Biochemist: The target is the SP15-like salivary protein from Phlebotomus.

Target sequence: MNYFIAILISAVFLARSCQGDHPESKCIRKLKNKEPECIVHCKYNLYKFTDDRFNINDEHMRKLSDILIKYRAVDAGKKTQVDEHLRKCKDKVMKKSKIPDCDRIMSYYMCVIDHKLIDFDKYDKAMKAYDYSIYVSPI

Starting minibinder: MKAVKELLRFIRKIPPDAQEAAVRLFLKHSPQLKRELSELIGDIDYDNPTDEEVKRIIRELKERGQ

Predicted complex (target, then binder):
């Protein structure tokens, strides 16, 4: 066996064992058998659409609308209407949700995707593309 | 069956691993959904369904939605 080939194979294997996950795969692996209600928040937190205290501030909403436009889920000419929709969803869930928890963020998600401006197939494609652009710790 | 139709419309847009949790969330906040599912499916504790009962609800909804 060529000694240099064996060294190169070993180095590739070690480098791959240190690679990060993407947010969706990490969140599903961590939560699906424990707290599946938290999968959406786990992803949204890593995307910077929410924070770890279940808040949805202006920067979070701006980030989501920017990603929807960047990955072509929504036309750039509709930015103002999307921003208004996200704010209505945030206001609705903050009014209805008395406990800051994963269910609040699930409700926000369901509100966000339920609008004529948001074609779900395009939304899903955009989120998958954005998710793939992010590397997080596997632990 | 307004509440059932609403849940059916959303369920396919929920990540598969979170669908059971989404159904529990809908049940928690919708007495109308509990009544409609009781009429449609019956024999389930809609206030505290088992995991198998939630899976049954999802299966029944997906079959009726096509």
């Amino acid at each position: 066996m060529n000694y240099f080939i064996a060294i190169l194979i070993s180095a590739v294997f070690l480098a791959r064992s240190c690679q990060g996950d993407h947010p969706e795969s990490k969140c599903i692996r961590k939560l699906k058998n424990k707290e599946p209600e938290c999968i959406v928040h786990c992803k949204y937190n890593l995307y910077k659409f929410t924070d770890d205290r279940f808040n949805i501030n202006d920067e979070h909403m701006r980030k989501l609308s920017d990603i929807l436009i960047k990955y072509r889920a929504v036309d750039a000419g509709k930015k103002t209407q999307v921003d208004e929709h996200l704010r209505k969803c945030k206001d609705k869930v903050m009014k209805k949700s008395k406990i800051p928890d994963c269910d609040r963020i699930m409700s926000y998600y369901m509100c966000v995707i339920d609008h004529k401006l948001i074609d779900f197939d395009k939304y899903d494609k955009a989120m998958k593309a954005y998710d793939y652009s992010i590397y997080v710790s596997p632990i | 069956m307004k509440a059932v139709k609403e849940l059916l419309r959303f369920i396919r847009k929920i990540p598969p691993d979170a669908q059971e949790a989404a159904v529990r969330l809908f049940l928690k906040h919708s007495p109308q959904l509990k009544r409609e599912l009781s009429e449609l499916i019956g024999d389930i504790d809609y206030d505290n369904p088992t995991d198998e009962e939630v899976k049954r609800i999802i299966r029944e909804l997906k079959e009726r939605g096509q």

All structures and effects on binding discussed here are computed rather than measured.

What does Arg9Asn/Phe10Trp/Lys13Ser/Asp17Met do to the binder?

Structural biologist: Predicted affinity falls sharply. In the starting design, our template, Arg9 forms a salt bridge with target Asp114, Phe10 and Lys13 together cover target Met110, Ile113 and Phe120, and Asp17 meets target Ile28 and Lys32. The variant cannot be placed reliably, so its contacts are unknown.

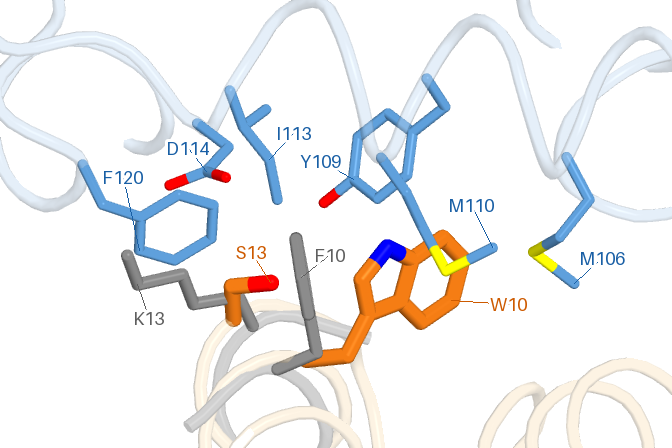
Phe10Trp/Lys13Ser overlaid on the template pose near target Met110, Ile113 and Phe120, with old side chains gray, new ones orange and target residues blue. Dashes in these pictures mark polar contacts in a single prediction; the discussion ignores those that don't recur across predictions.

Biochemist: What about Phe10Ile/Lys13Glu/Leu25Asn/Phe26Tyr?

Structural biologist: The calculation strongly disfavors it and finds no dependable pose. Template Phe10 and Phe26 lie against target Met110, and Leu25 against target Asp103 and Met106. Smaller or more polar side chains may cover those methionines poorly, while Glu13 could repel target Asp114.

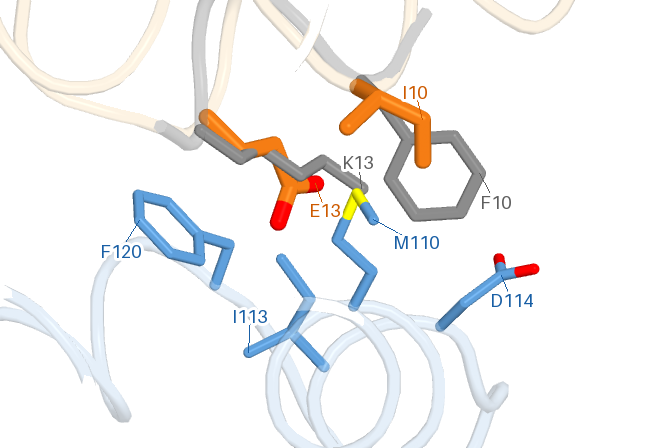
Phe10Ile/Lys13Glu on the template pose, with target Met110, Asp114 and Phe120.

Biochemist: And Ile14Ala/Ala21Glu/Leu25Phe/Phe26Tyr?

Structural biologist: It is predicted to be highly deleterious, with no clear binding mode. Shortening the binder's loop residue Ile14 could sacrifice its contact with target Met110. Binder Ala21 sits against target Glu37, where another glutamate might be repelled.

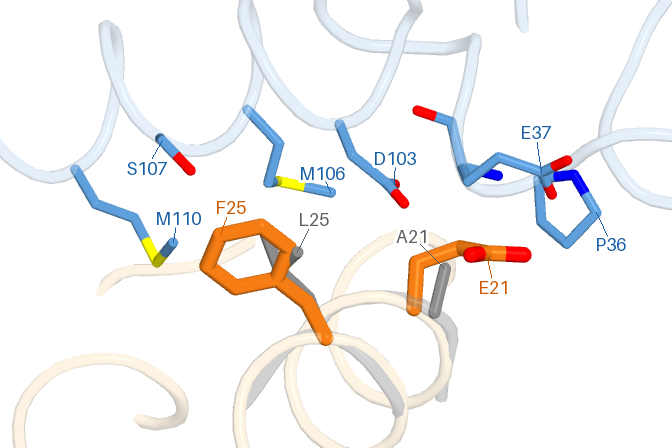
Ala21Glu/Leu25Phe on the template pose, with target Glu37, Asp103 and Met106.

Biochemist: How does Lys13Met/Ile14Leu/Leu25His fare?

Structural biologist: Predicted affinity is much lower, and the placement is uncertain. Binder position 13, beside target Ile113 and Phe120, loses its charge, position 14 changes shape beside target Met110, and position 25 becomes polar beside target Met106. Any of these could contribute.

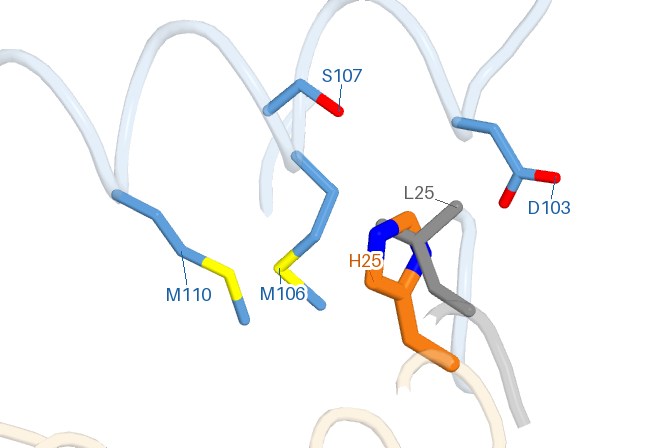
Leu25His with target Asp103, Met106, Ser107 and Met110.

Biochemist: What happens with Ile14Leu/Asp17Glu/Ala21Arg?

Structural biologist: The modelled interface deteriorates badly. Arginine at binder position 21 could in principle pair with target Glu37, but may be too bulky there, and Glu17 keeps a charge near the target's hydrophobic Ile28. Without a trustworthy pose, these remain guesses.

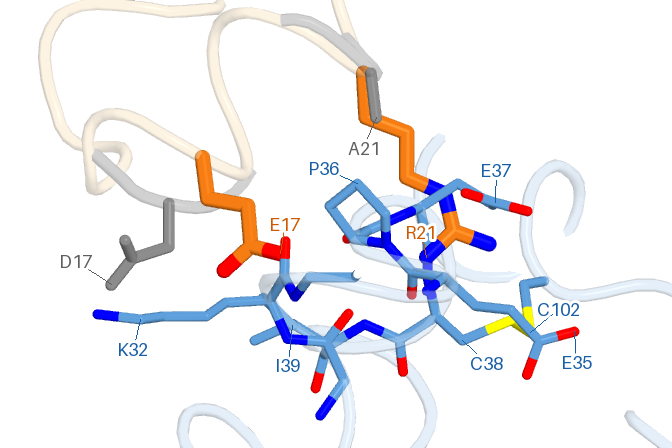
Asp17Glu/Ala21Arg on the template pose, with target Lys32, Pro36 and Glu37.

Biochemist: And Ile14Val/Asp17Tyr?

Structural biologist: Predicted affinity rises, and this becomes the template. Where binder Asp17 touched target Ile28 and Lys32, tyrosine rests on target Ile28 and Ile39 and hydrogen-bonds to Glu24 and Lys43. A ring tipped with a hydroxyl plausibly suits this hydrophobic patch edged with charges.

The credit cannot be separated, though, because binder residue 14 also moves from target Met110 to Tyr109. Elsewhere, binder Lys28 gains a salt bridge to target Asp103, while Lys13 loses its backbone hydrogen bond to target Tyr109.

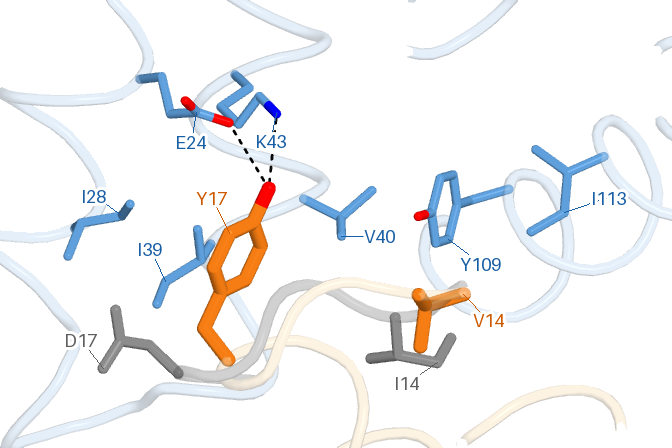
Ile14Val/Asp17Tyr with target Glu24, Ile28, Ile39, Lys43 and Tyr109.

Biochemist: What does Lys13Ile/Pro15Val/Tyr17Arg do?

Structural biologist: It is heavily disfavored by the calculation, and no convincing complex emerges. Arginine removes the binder's Tyr17 ring and may repel target Lys43. Binder Pro15 only grazes target Tyr109 and Phe120, but replacing it could loosen the loop, and Lys13's contact with target Phe120 might also change.

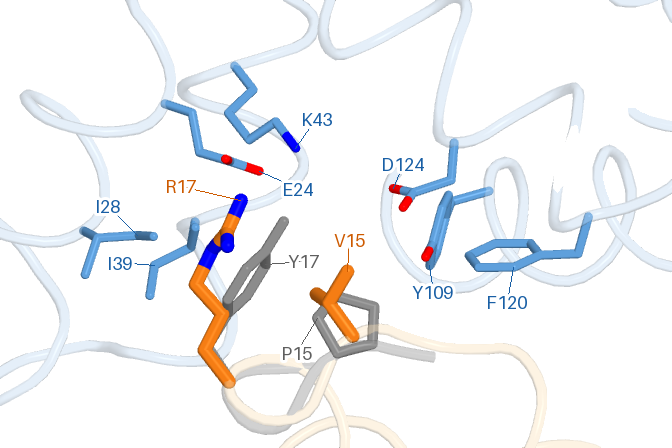
Pro15Val/Tyr17Arg on the template pose, with target Ile28, Lys43 and Phe120.

Biochemist: How about Tyr17His/Leu25Tyr?

Structural biologist: Predicted affinity falls steeply, leaving the pose unresolved. Histidine may be too short to reproduce tyrosine's hydrogen bonds to target Glu24 and Lys43. Binder Tyr25 might also crowd the spot leucine occupies against target Asp103, Met106 and Ser107.

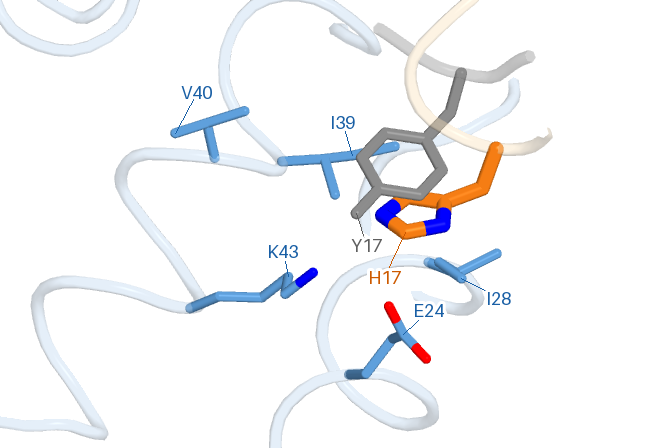
Tyr17His with target Glu24, Ile28, Ile39 and Lys43.

Biochemist: And Val14Ile/Leu25Glu?

Structural biologist: This is predicted to be roughly neutral, so the template stays. Either side chain at binder position 14 contacts target Tyr109. Glu25 gives up leucine's packing against target Met106 and brings a like charge near Asp103, but hydrogen-bonds to target Ser107 and touches Met110. The gains and losses may cancel.

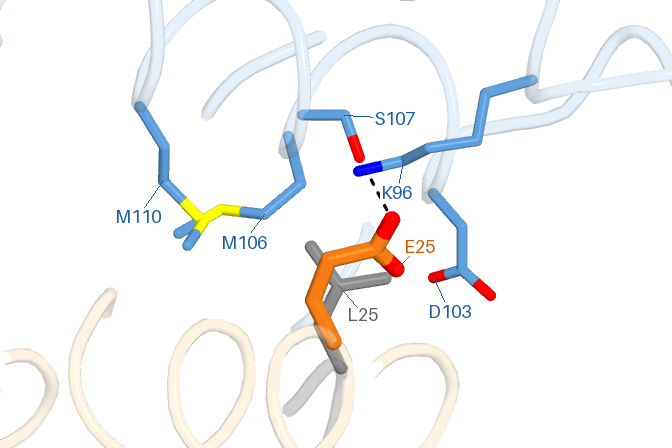
Leu25Glu with target Asp103, Ser107 and Met110.

Biochemist: What comes of Arg9Asn/Lys13Ile?

Structural biologist: The modelled interface deteriorates greatly. Binder Ile13 still meets target Phe120, as lysine did, but Asn9 offers no stable contact in place of arginine's salt bridge to target Asp114. That suggests positive charge matters on this first helix, although the substitutions are not isolated.

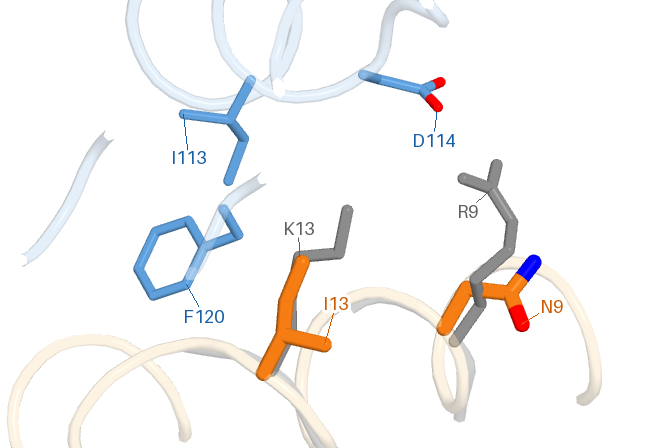
Arg9Asn/Lys13Ile with target Ile113, Asp114 and Phe120.

Biochemist: What about Ala22Val/Arg24Tyr/Leu25Val/Glu63Arg?

Structural biologist: The calculation favors it, making it the new template. On the binder's second helix, Val22 adds target Met106 to alanine's contact with Met110, and Val25 trades target Ser107 for Met110. Fuller coverage of the methionines may explain the gain.

Binder Tyr24 merely brushes target Glu37, and position 63 makes no lasting contact before or after. Binder Lys28 gains a salt bridge to target Asp101, while Tyr17 loses its hydrogen bond to target Glu24.

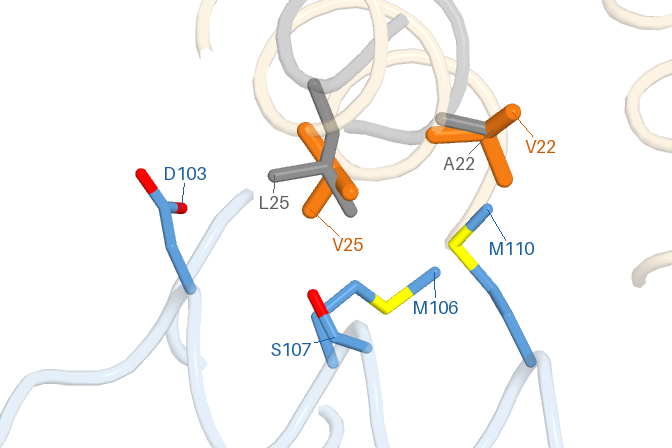
Ala22Val/Leu25Val with target Asp103, Met106 and Met110.

Biochemist: And Lys13Phe/Ala21Arg/Tyr24Phe?

Structural biologist: Predicted affinity is far lower, and the binder shifts. Template Lys13 engages target Ile113, Asp114 and Phe120, whereas Phe13 lands on target Ile28. Binder Arg21 forms a salt bridge with target Glu37, but Phe24 finds no steady partner, and Val14 and Val25 leave target Tyr109 and Met110, respectively. The new charge pair apparently cannot compensate.

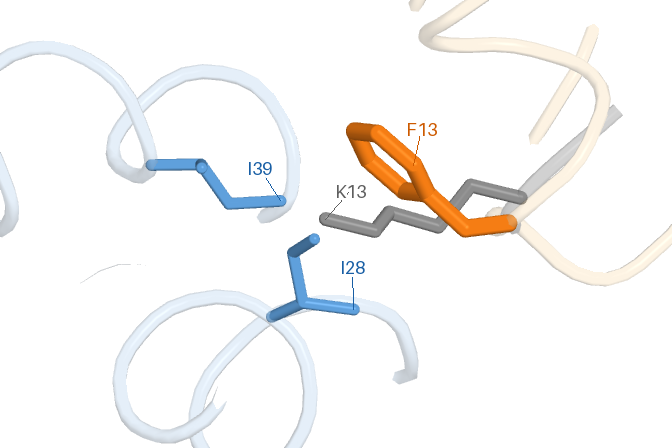
Lys13Phe with target Ile28 and Ile39, the old binder overlaid on the new pose.

Biochemist: How does Ala18Lys/Glu20Arg/Val22Phe/Phe26Gln fare?

Structural biologist: It is predicted to be severely deleterious, with no reliable placement. Template Ala18 lightly touches target Val40 and Met106, a hydrophobic setting that may not suit lysine. Binder Phe22 and Gln26 could disrupt the packing around target Met110, and Arg20 reverses a charge beside target Pro36.

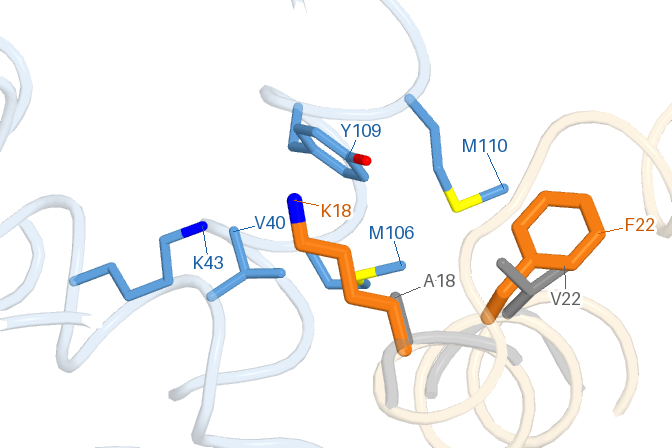
Ala18Lys/Val22Phe on the template pose, with target Val40, Met106 and Met110.

Biochemist: What does Arg9Lys/Ala18Leu/Leu33Val do?

Structural biologist: The modelled interface improves, and this variant takes over as template. Binder Leu18 nestles against target Ile39, Val40 and Tyr109, plausibly filling space that alanine left empty, though its effect is not isolated. Lys9 preserves the salt bridge to target Asp114, and binder position 33 still makes no steady contact.

Binder Tyr17 regains its hydrogen bond to target Glu24, while Phe26 eases away from target Met110 and Lys28 loses target Asp101.

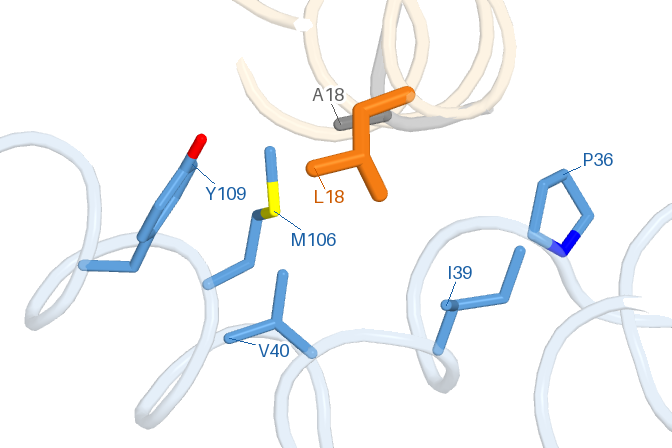
Ala18Leu with target Ile39, Val40 and Tyr109.

Biochemist: And Lys9Tyr/Tyr17Leu/Ala21Leu/Val25Phe?

Structural biologist: Predicted affinity falls a long way. Binder Tyr9 replaces the salt bridge to target Asp114 with a hydrogen bond, Leu17 retains only target Ile28, and Leu21 only target Pro36. Phe25 adds target Ser107, but binder Leu18 and Val22 lose some packing, perhaps because the extra bulk stops their helix from seating closely.

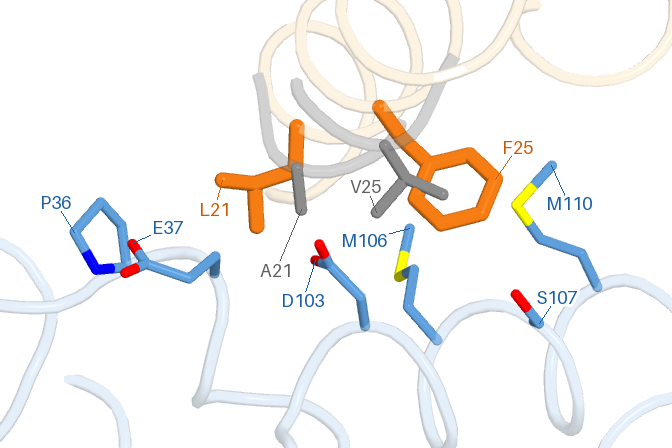
Ala21Leu/Val25Phe with target Pro36, Met106, Ser107 and Met110.

Biochemist: What about Phe10Val/Tyr17Ile/Phe26Glu?

Structural biologist: The calculation strongly disfavors it. Binder Val10 keeps target Met110 but no longer reaches Ile113 or Asp114. Ile17 still touches target Ile28 and Ile39 but lacks tyrosine's hydrogen bonds, so hydrophobic contact alone may be insufficient there. Binder Glu26, like phenylalanine, only skims target Met110.

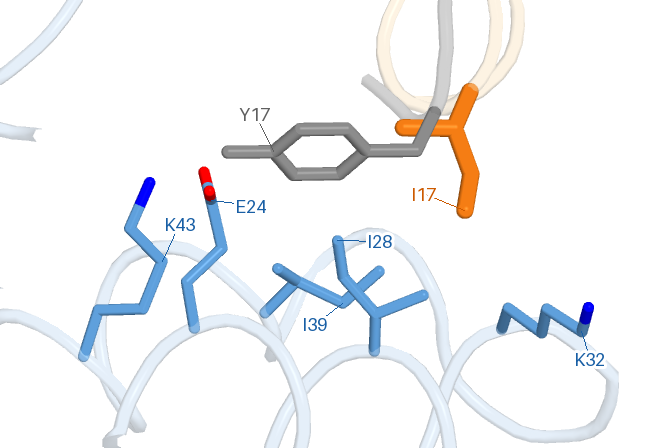
Tyr17Ile with target Glu24, Ile28, Ile39 and Lys43.

Biochemist: Which design is best overall?

Structural biologist: The one carrying Arg9Lys/Ile14Val/Asp17Tyr/Ala18Leu/Ala22Val/Arg24Tyr/Leu25Val/Leu33Val/Glu63Arg. Its predicted affinity is far higher than the starting design's, and its interface is modelled with confidence.

Its sequence: MKAVKELLKFIRKVPPYLQEAVVYVFLKHSPQVKRELSELIGDIDYDNPTDEEVKRIIRELKRRGQ

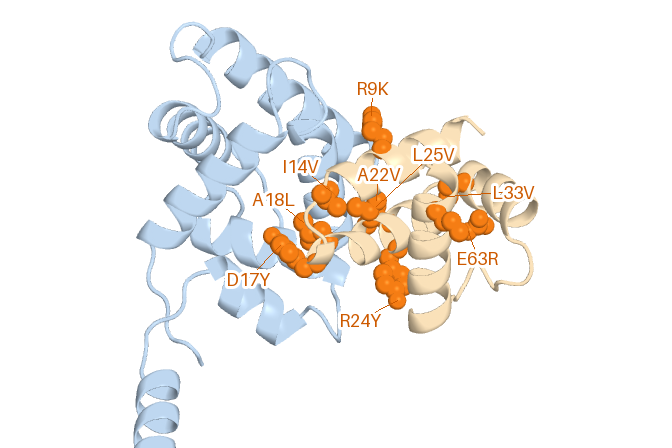
The whole final complex, with the target pale blue, the binder pale orange and side chains that differ from the start as orange spheres.

Biochemist: So what does this target want from a binder?

Structural biologist: The predictions favor a closely fitted hydrophobic center with polar anchors at its edges. On the binder's second helix, that means tyrosine at 17, covering target Ile28 and Ile39 while bonding to Glu24 and Lys43, and leucine at 18 against target Val40 and Tyr109. Compact side chains, alanine at 21 and valine at 22 and 25, suit the surface around target Met106 and Met110, with binder Lys28 pairing with target Asp103.

On the first helix, they favor lysine or arginine at 9 for target Asp114, phenylalanine at 10 over target Met110 and Ile113, and lysine at 13 along target Ile113 and Phe120. In the loop, valine or isoleucine at 14 fits against target Tyr109.

They argue against removing the positive charges at 9 and 13, replacing binder Phe10 or Tyr17, putting lysine at 18, enlarging 21, or placing aromatic rings at 22 or 25. Every variant combines substitutions, so each of these preferences remains an inference.